The target was ribosomal RNA large subunit methyltransferase H from Bacillota, an enzyme that methylates 23S ribosomal RNA.

Target sequence: MKLIAVGKNKDKALQSLEKEYIKRLGAFTKMEVIEVRDEANDHADRPAEAELIKDKEGKRVLEKIRDNDFVILLDLHGSMESSESFAKKMDEWLTRSSSLVFVIAGSLGPGHEVLRRANVRWKLSDLTFTHLMTRILVLEQVYRAYMINNNRSYHK

The starting design was a helical minibinder of 67 residues: GIEEIEAMAKEVAEVAASSLSSGEKLTKFLRLFVPVFRELMSTSNPEEKAMLKRTLRVLQALIKKNQ

Here is the predicted structure of the unmutated complex.
Amino acid sequence: MKLIAVGKNKDKALQSLEKEYIKRLGAFTKMEVIEVRDEANDHADRPAEAELIKDKEGKRVLEKIRDNDFVILLDLHGSMESSESFAKKMDEWLTRSSSLVFVIAGSLGPGHEVLRRANVRWKLSDLTFTHLMTRILVLEQVYRAYMINNNRSYHK
Amino acid sequence: GIEEIEAMAKEVAEVAASSLSSGEKLTKFLRLFVPVFRELMSTSNPEEKAMLKRTLRVLQALIKKNQ
Repeated sequence: MKLIAVGKNKDKALQSLEKEYIKRLGAFTKMEVIEVRDEANDHADRPAEAELIKDKEGKRVLEKIRDNDFVILLDLHGSMESSESFAKKMDEWLTRSSSLVFVIAGSLGPGHEVLRRANVRWKLSDLTFTHLMTRILVLEQVYRAYMINNNRSYHK
Repeated sequence: GIEEIEAMAKEVAEVAASSLSSGEKLTKFLRLFVPVFRELMSTSNPEEKAMLKRTLRVLQALIKKNQ
């Protein structure tokens, strides 16, 4: 299972928390967090420059994705899920592919090629989160989904 | 429940008012953020949702302040 994120995490407290979640997930799956380089966006207010930035970042994301990956894009226009609903959907996605890939685009959002590649688009909340907090919340939701799904298996 | 949510909000306020360093506060706020978000994703009660959203907005402001 992969989480591909645009931009580097330089915050030690967030790095420590991310490592904690990767370790917890290790009971269920090998979670790999892959960082791809972001672009400088000093002139991102220009539409053509914003599209160029998103395209460059998108190509770097796509280089980490294989043809058989099931791609879940974090997207403000995606569908919101409760923890139970997300756990059910994640179980369904795992029946379609053994390889789930979560994508967090850069600050300008996903480019057209990433949008086209995504199998589903997932909205975490109506609240706006920082890019780095979004990484932690994705890992938390995936961990809870495994906990929900495996607890139900034990009770059958 | 409401009591549990109020306890979370109280702990956020206590950390904010503490003499801890910005780095120590940041670590505590990040660790408080996750359980508050978890409860938001689990509850169907509108009053609980509103309380949790307010607490998350406060936590995000405090995280930004201490980064």

The site on the target combined a hydrophobic patch (Leu127, Phe129, Met133 and Leu137) with polar residues including Asp11, Glu20, Ser83, Glu140 and Arg144. The binder met this surface with its second and third helices. All structures and changes in binding described here were predicted by computation, and none was observed experimentally. Each step tested one mutation against the current lead, the best design up to that point.

## Step 1: L30E

The predicted affinity of the L30E variant stayed about level with that of the starting design. In binder helix 2, Leu30 had rested against the target's Ala13, Leu14 and Met133. Glutamate kept the latter two contacts but brought its negative charge near target Asp11. New packing by binder Thr27, Arg31 and Met41 may have offset that cost. The mutation was not kept.

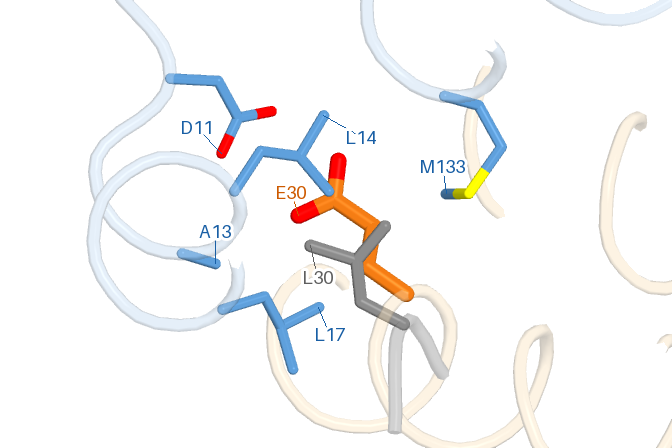
L30E beside target Asp11, Ala13, Leu14 and Met133, with the old side chain in gray, the new one in orange and target residues in blue. Dashes in these pictures mark polar contacts in a single prediction; the text goes by what most predictions agree on, which may be fewer bonds.

## Step 2: L40P

For L40P, the computed verdict was an impaired binder. Leu40 had only grazed the target's Ser125 and Leu127, yet the variant could not be placed reliably on the target. Proline lacks the amide hydrogen needed for helical hydrogen bonding and probably disturbed binder helix 2. Leucine was retained.

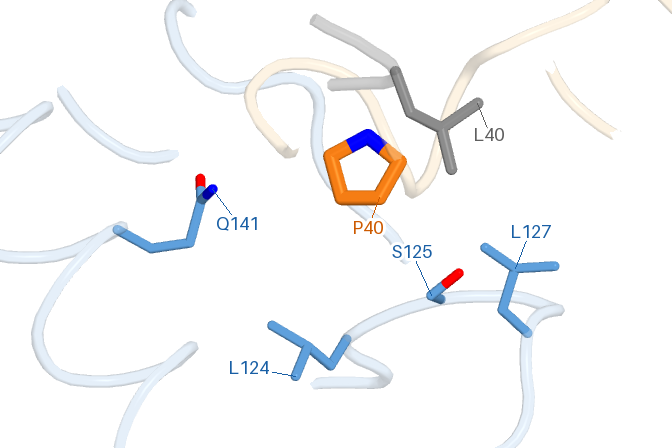
L40P with target Leu124, Ser125, Leu127 and Gln141.

## Step 3: L26Y

In the L26Y variant, the modelled association with the target was far stronger than in the current lead. Leu26, in helix 2, had contacted only target Ala13. Tyrosine preserved that contact, lay against target Asp11 and formed a hydrogen bond to it. A ring tipped with a hydroxyl appeared well suited to a spot offering both a methyl group and an acidic residue. Elsewhere, binder Met41 gained packing on target Gln141, while binder Leu30 and Gln60 lost some of theirs. This variant became the current lead.

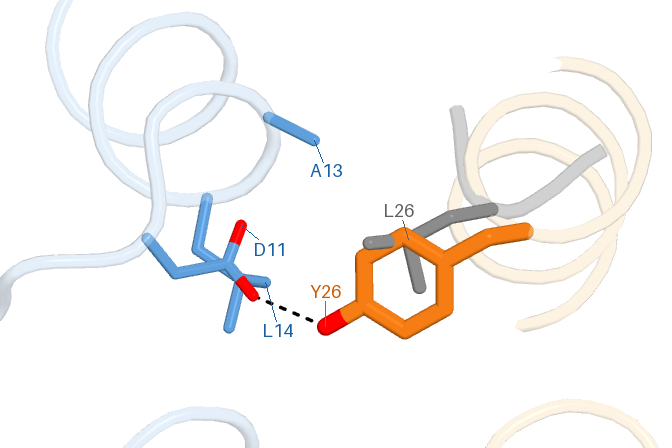
L26Y with target Asp11, Ala13 and Leu14.

## Step 4: F37Y

With F37Y, predicted affinity was greatly diminished relative to the current lead. Phe37, in helix 2, sat against the target's Phe129, Leu137 and Gln141. Tyrosine kept these neighbours and added a hydrogen bond to the backbone of target Leu124. The contacts alone did not explain the loss, although burying the hydroxyl may have cost more than the bond returned. Phenylalanine stayed.

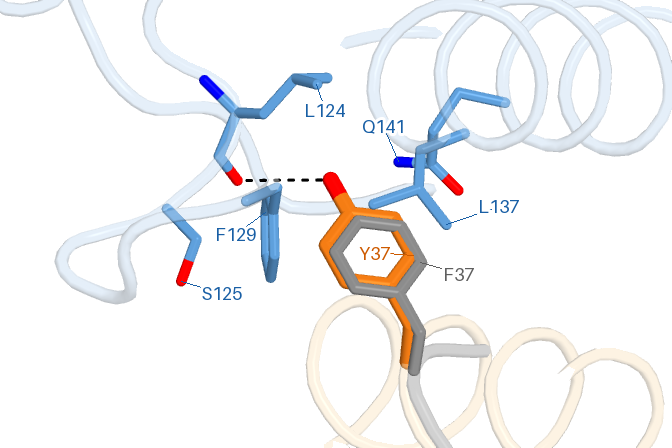
F37Y among target Leu124, Phe129, Leu137 and Gln141.

## Step 5: Q60S

Making Q60S was expected to compromise binding. From helix 3, Gln60 had formed a hydrogen bond to the backbone of target Thr128. Serine, probably too short to span the gap, made no lasting contact. A salt bridge between binder Lys53 and target Asp126 also disappeared, and the mutation was set aside.

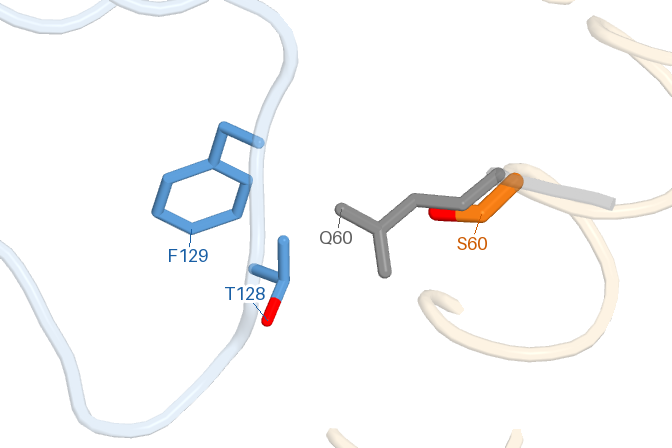
Q60S with target Thr128 and Phe129.

## Step 6: M41L

When M41L was examined, computed binding was sharply diminished. Met41, in helix 2, had lain against target Gln141 and shared a backbone-to-backbone hydrogen bond with target Ser83. Leucine held no stable contact, and the binder adopted a different pose. Its branched side chain may have fitted poorly where a slender, flexible one had passed. The current lead was unchanged.

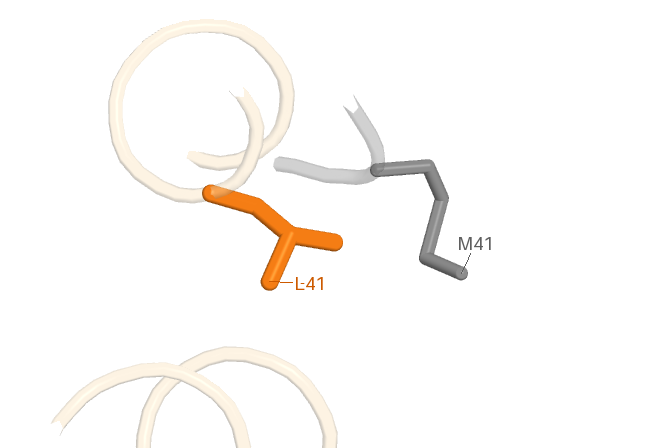
M41L, with the earlier binder superimposed on the new pose and no target residue near enough to draw.

## Step 7: K53Q

The K53Q variant's predicted affinity remained close to that of the current lead. Lys53, in helix 3, had paired with target Asp126 and touched target Leu127. Glutamine gave up both interactions, while binder Val34 gained contact with target Tyr21. The salt bridge thus seemed to contribute little on balance. The mutation was not adopted.

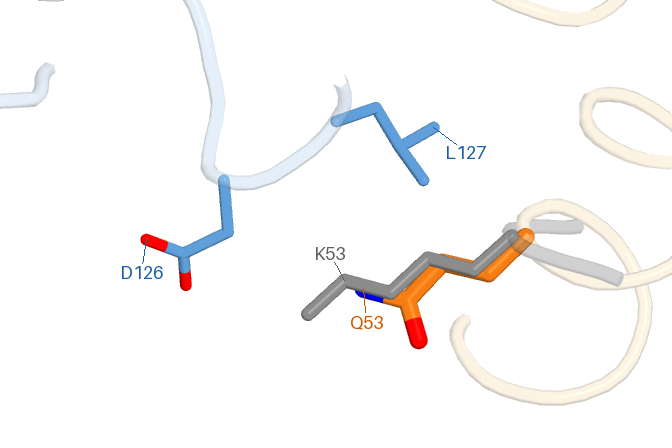
K53Q with target Asp126 and Leu127.

## Step 8: V34I

The computed verdict on V34I was a severely impaired binder. Val34, in helix 2, had rested on target Glu140, whereas the isoleucine variant yielded no dependable pose. Isoleucine is larger by only one carbon, which suggested that this part of the interface had very little spare room. Valine was retained.

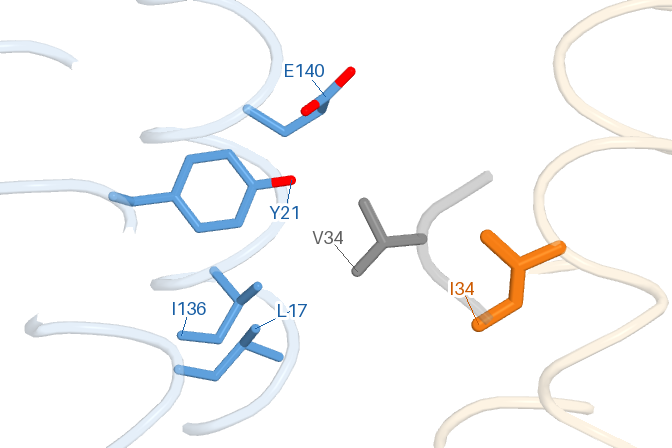
V34I superimposed on the earlier design's pose, with target Leu17, Tyr21, Ile136 and Glu140.

## Step 9: S42N

In the S42N variant, modelled binding was weaker than in the current lead. Ser42, in helix 2, had only brushed the target's Ser83 and Arg144. Asparagine formed a hydrogen bond to that Ser83, and binder Leu30 regained contact with target Ala13. These gains left the decline unexplained, and the mutation was dropped.

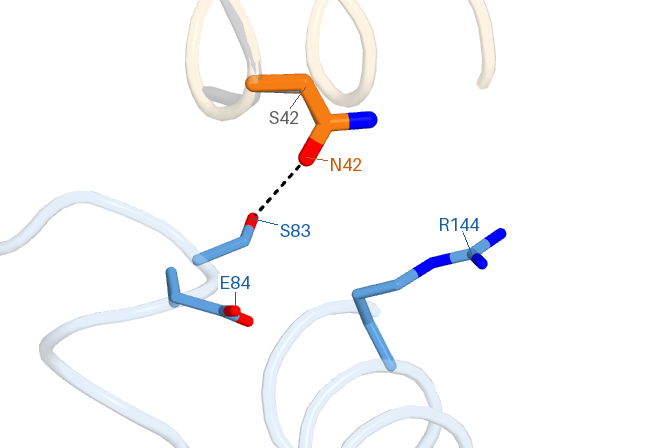
S42N with target Ser83, Glu84 and Arg144.

## Step 10: M41K

With M41K, predicted affinity improved over the current lead. Like methionine, lysine lay against target Gln141 and shared a backbone hydrogen bond with target Ser83. It added hydrogen bonds to the backbones of target Glu81 and Leu124, and its own backbone made a further bond to Ser83. Unlike leucine, lysine is unbranched, and it probably followed methionine's path while delivering an ammonium group to carbonyl oxygens. Binder Leu30, Arg31 and Val34 also gained packing, although binder Lys53 lost its salt bridge. The current lead now carried L26Y+M41K.

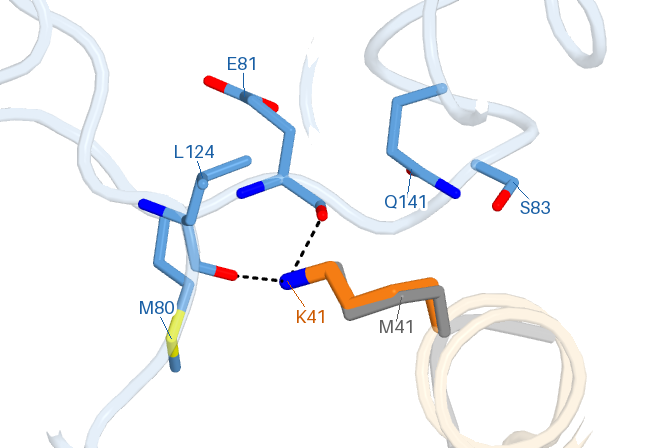
M41K among target Glu81, Ser83, Leu124 and Gln141.

## Step 11: F33H

Introducing F33H was expected to compromise binding severely. Phe33, in helix 2, had nestled among the target's Phe129, Met133 and Leu137. With histidine, no trustworthy arrangement of the complex emerged. The smaller, more polar ring was presumably a poor match for these hydrophobic partners, and phenylalanine was kept.

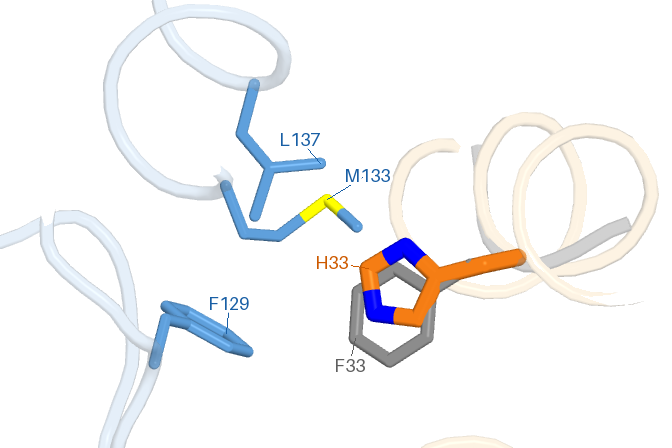
F33H superimposed on the earlier design's pose, with target Phe129, Met133 and Leu137.

## Step 12: R38H

On examination, R38H diminished computed binding. Arg38, in helix 2, had lain along the target's Glu140 and Arg144, despite sharing the latter's positive charge. Histidine stayed against Arg144 and formed a hydrogen bond to it, but no longer reached Glu140. Losing the acidic partner may have outweighed any relief from repulsion. The mutation was rejected.

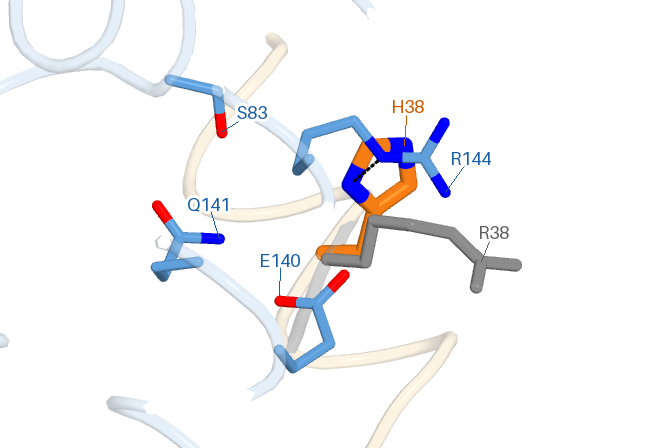
R38H with target Ser83, Glu140, Gln141 and Arg144.

## Step 13: K53E

The predicted affinity of the K53E variant stayed roughly level with the current lead. By this stage, binder Lys53 made only glancing contact with target Asp126 and Leu127, and glutamate merely skimmed the latter. Tolerance of a charge reversal supported the view that the position was peripheral. Lysine remained.

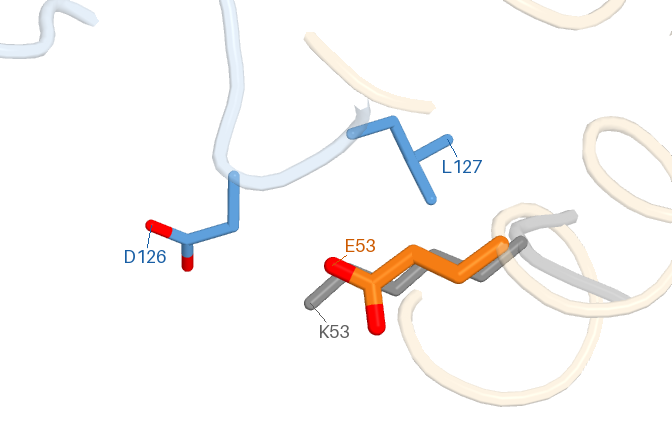
K53E with target Asp126 and Leu127.

## Step 14: R38S

For R38S, the computed verdict was an essentially equivalent binder. Serine exchanged arginine's packing for hydrogen bonds to both Glu140 and Arg144 of the target, and removed the close approach of like charges. Binder Ser42 also bonded to that Arg144. Unlike histidine, serine still engaged Glu140, which might explain why it was tolerated. The current lead kept arginine.

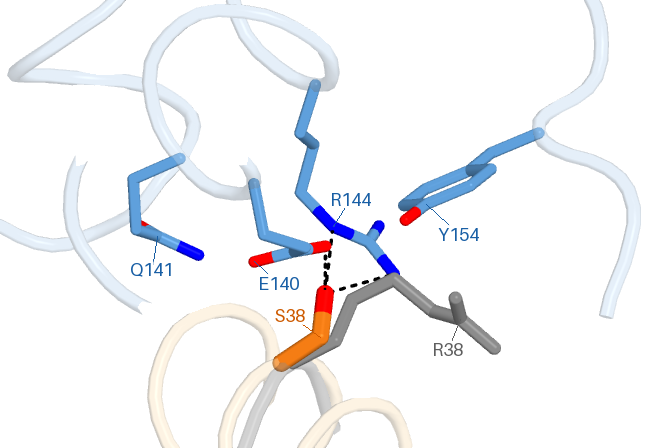
R38S with target Glu140, Gln141, Arg144 and Tyr154.

## Step 15: F33W

In the F33W variant, the modelled association was far weaker than in the current lead. Tryptophan preserved phenylalanine's contacts with target Phe129, Met133 and Leu137 and extended to Ile136, while binder Arg31 lost contact with target Leu17. The larger ring may have strained the seating of helix 2. Together with F33H, this suggested that the patch was selective for size as well as hydrophobicity. Phenylalanine again stayed.

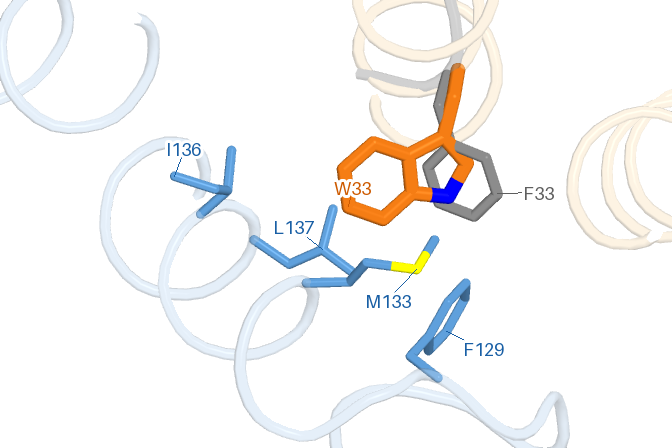
F33W among target Phe129, Met133, Ile136 and Leu137.

## Step 16: R57E

With R57E, predicted affinity was essentially retained. Arg57, in helix 3, had leaned on target Leu127, and glutamate did the same. The contact probably relied on the methylene groups common to both side chains, leaving the charge unimportant. The mutation was not carried forward.

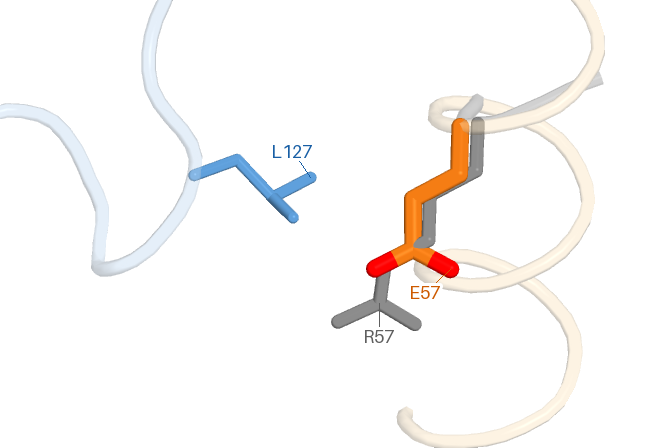
R57E with target Leu127.

## Step 17: Y26A

Making Y26A was expected to weaken binding greatly. Alanine lost tyrosine's hydrogen bond to target Asp11 and its packing against Asp11 and Ala13, and binder Leu30 also parted from target Ala13. A methyl group was apparently too short to reach this part of the site. Tyrosine was retained.

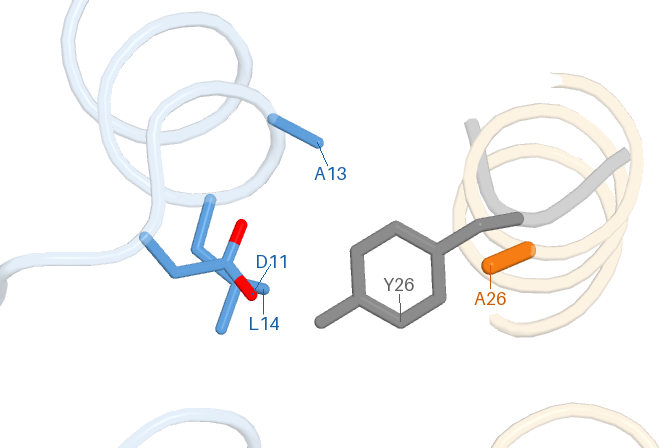
Y26A with target Asp11, Ala13 and Leu14.

## Step 18: Y26L

When the reversion Y26L was examined, computed binding fell steeply. Leucine made only faint contact with target Asp11 and Ala13 and could not replace tyrosine's hydrogen bond. The result mirrored step 3 and indicated that tyrosine still mattered with binder Lys41 in place. The current lead stood.

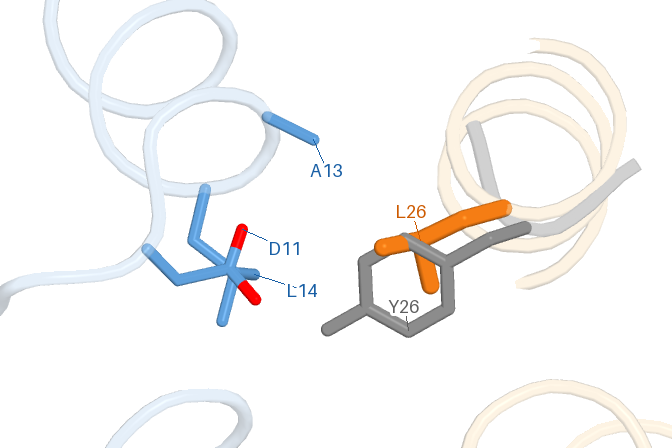
Y26L with target Asp11, Ala13 and Leu14.

## Step 19: L56F

The L56F variant's predicted affinity sank far below that of the current lead. Leu56, in helix 3, had rested on target Leu127. Phenylalanine kept this contact and also reached target Phe129, but binder Phe33 and Phe37 both lost their hold on that residue. The new ring appeared to compete with the binder's existing aromatic contacts, and it was not adopted.

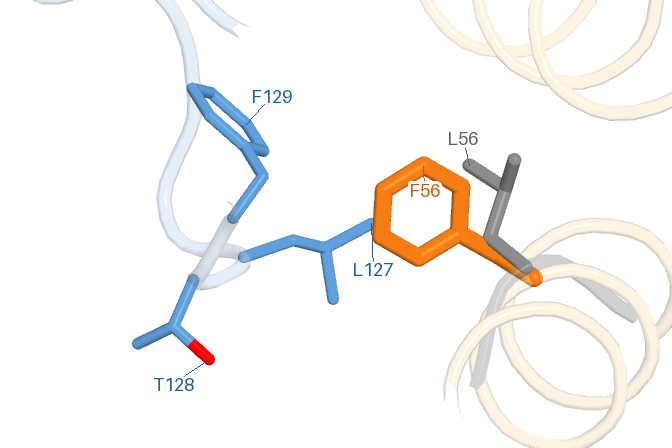
L56F with target Leu127, Thr128 and Phe129.

## The final design and the target's preferences

The best design overall carried L26Y+M41K. It was predicted to bind far better than the starting design, with a confidently modelled interface.

Final sequence: GIEEIEAMAKEVAEVAASSLSSGEKYTKFLRLFVPVFRELKSTSNPEEKAMLKRTLRVLQALIKKNQ

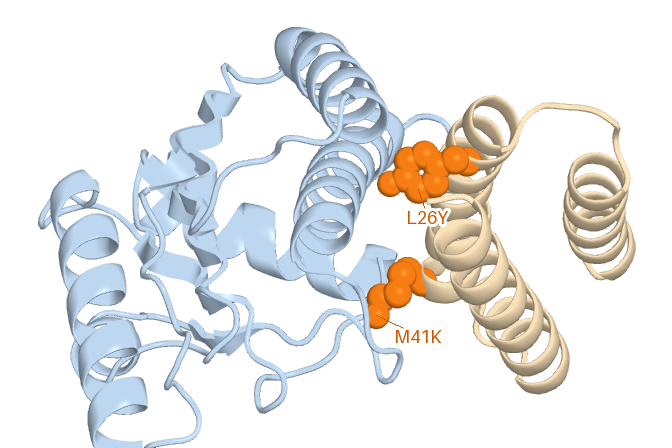
The final complex, with the target in pale blue, the binder in pale orange and the side chains changed by L26Y+M41K as orange spheres.

The predictions favored an interface carried mainly by binder helix 2, with a closely fitted hydrophobic centre flanked by polar anchors. One anchor was tyrosine at position 26, which reached target Asp11 where leucine and alanine fell short. The other was lysine at 41, a long, unbranched hydrogen-bond donor to the target backbone. Between them, phenylalanine was preferred at 33 and 37 and valine at 34, while position 38 did best with arginine or serine, both of which engaged target Glu140. Helix 3 contributed through leucine at 56 and a glutamine at 60 long enough to reach the backbone of target Thr128. Binder positions 30, 53 and 57 accepted glutamate with little predicted effect.

The predictions disfavored extra bulk at binder positions 33, 34 and 56, more polar rings at 33 and 37, proline at 40, leucine at 41 and asparagine at 42. Added contacts did not by themselves ensure better predicted binding. The gains came from hydrogen-bonding side chains on either side of the hydrophobic centre, with the centre itself left intact.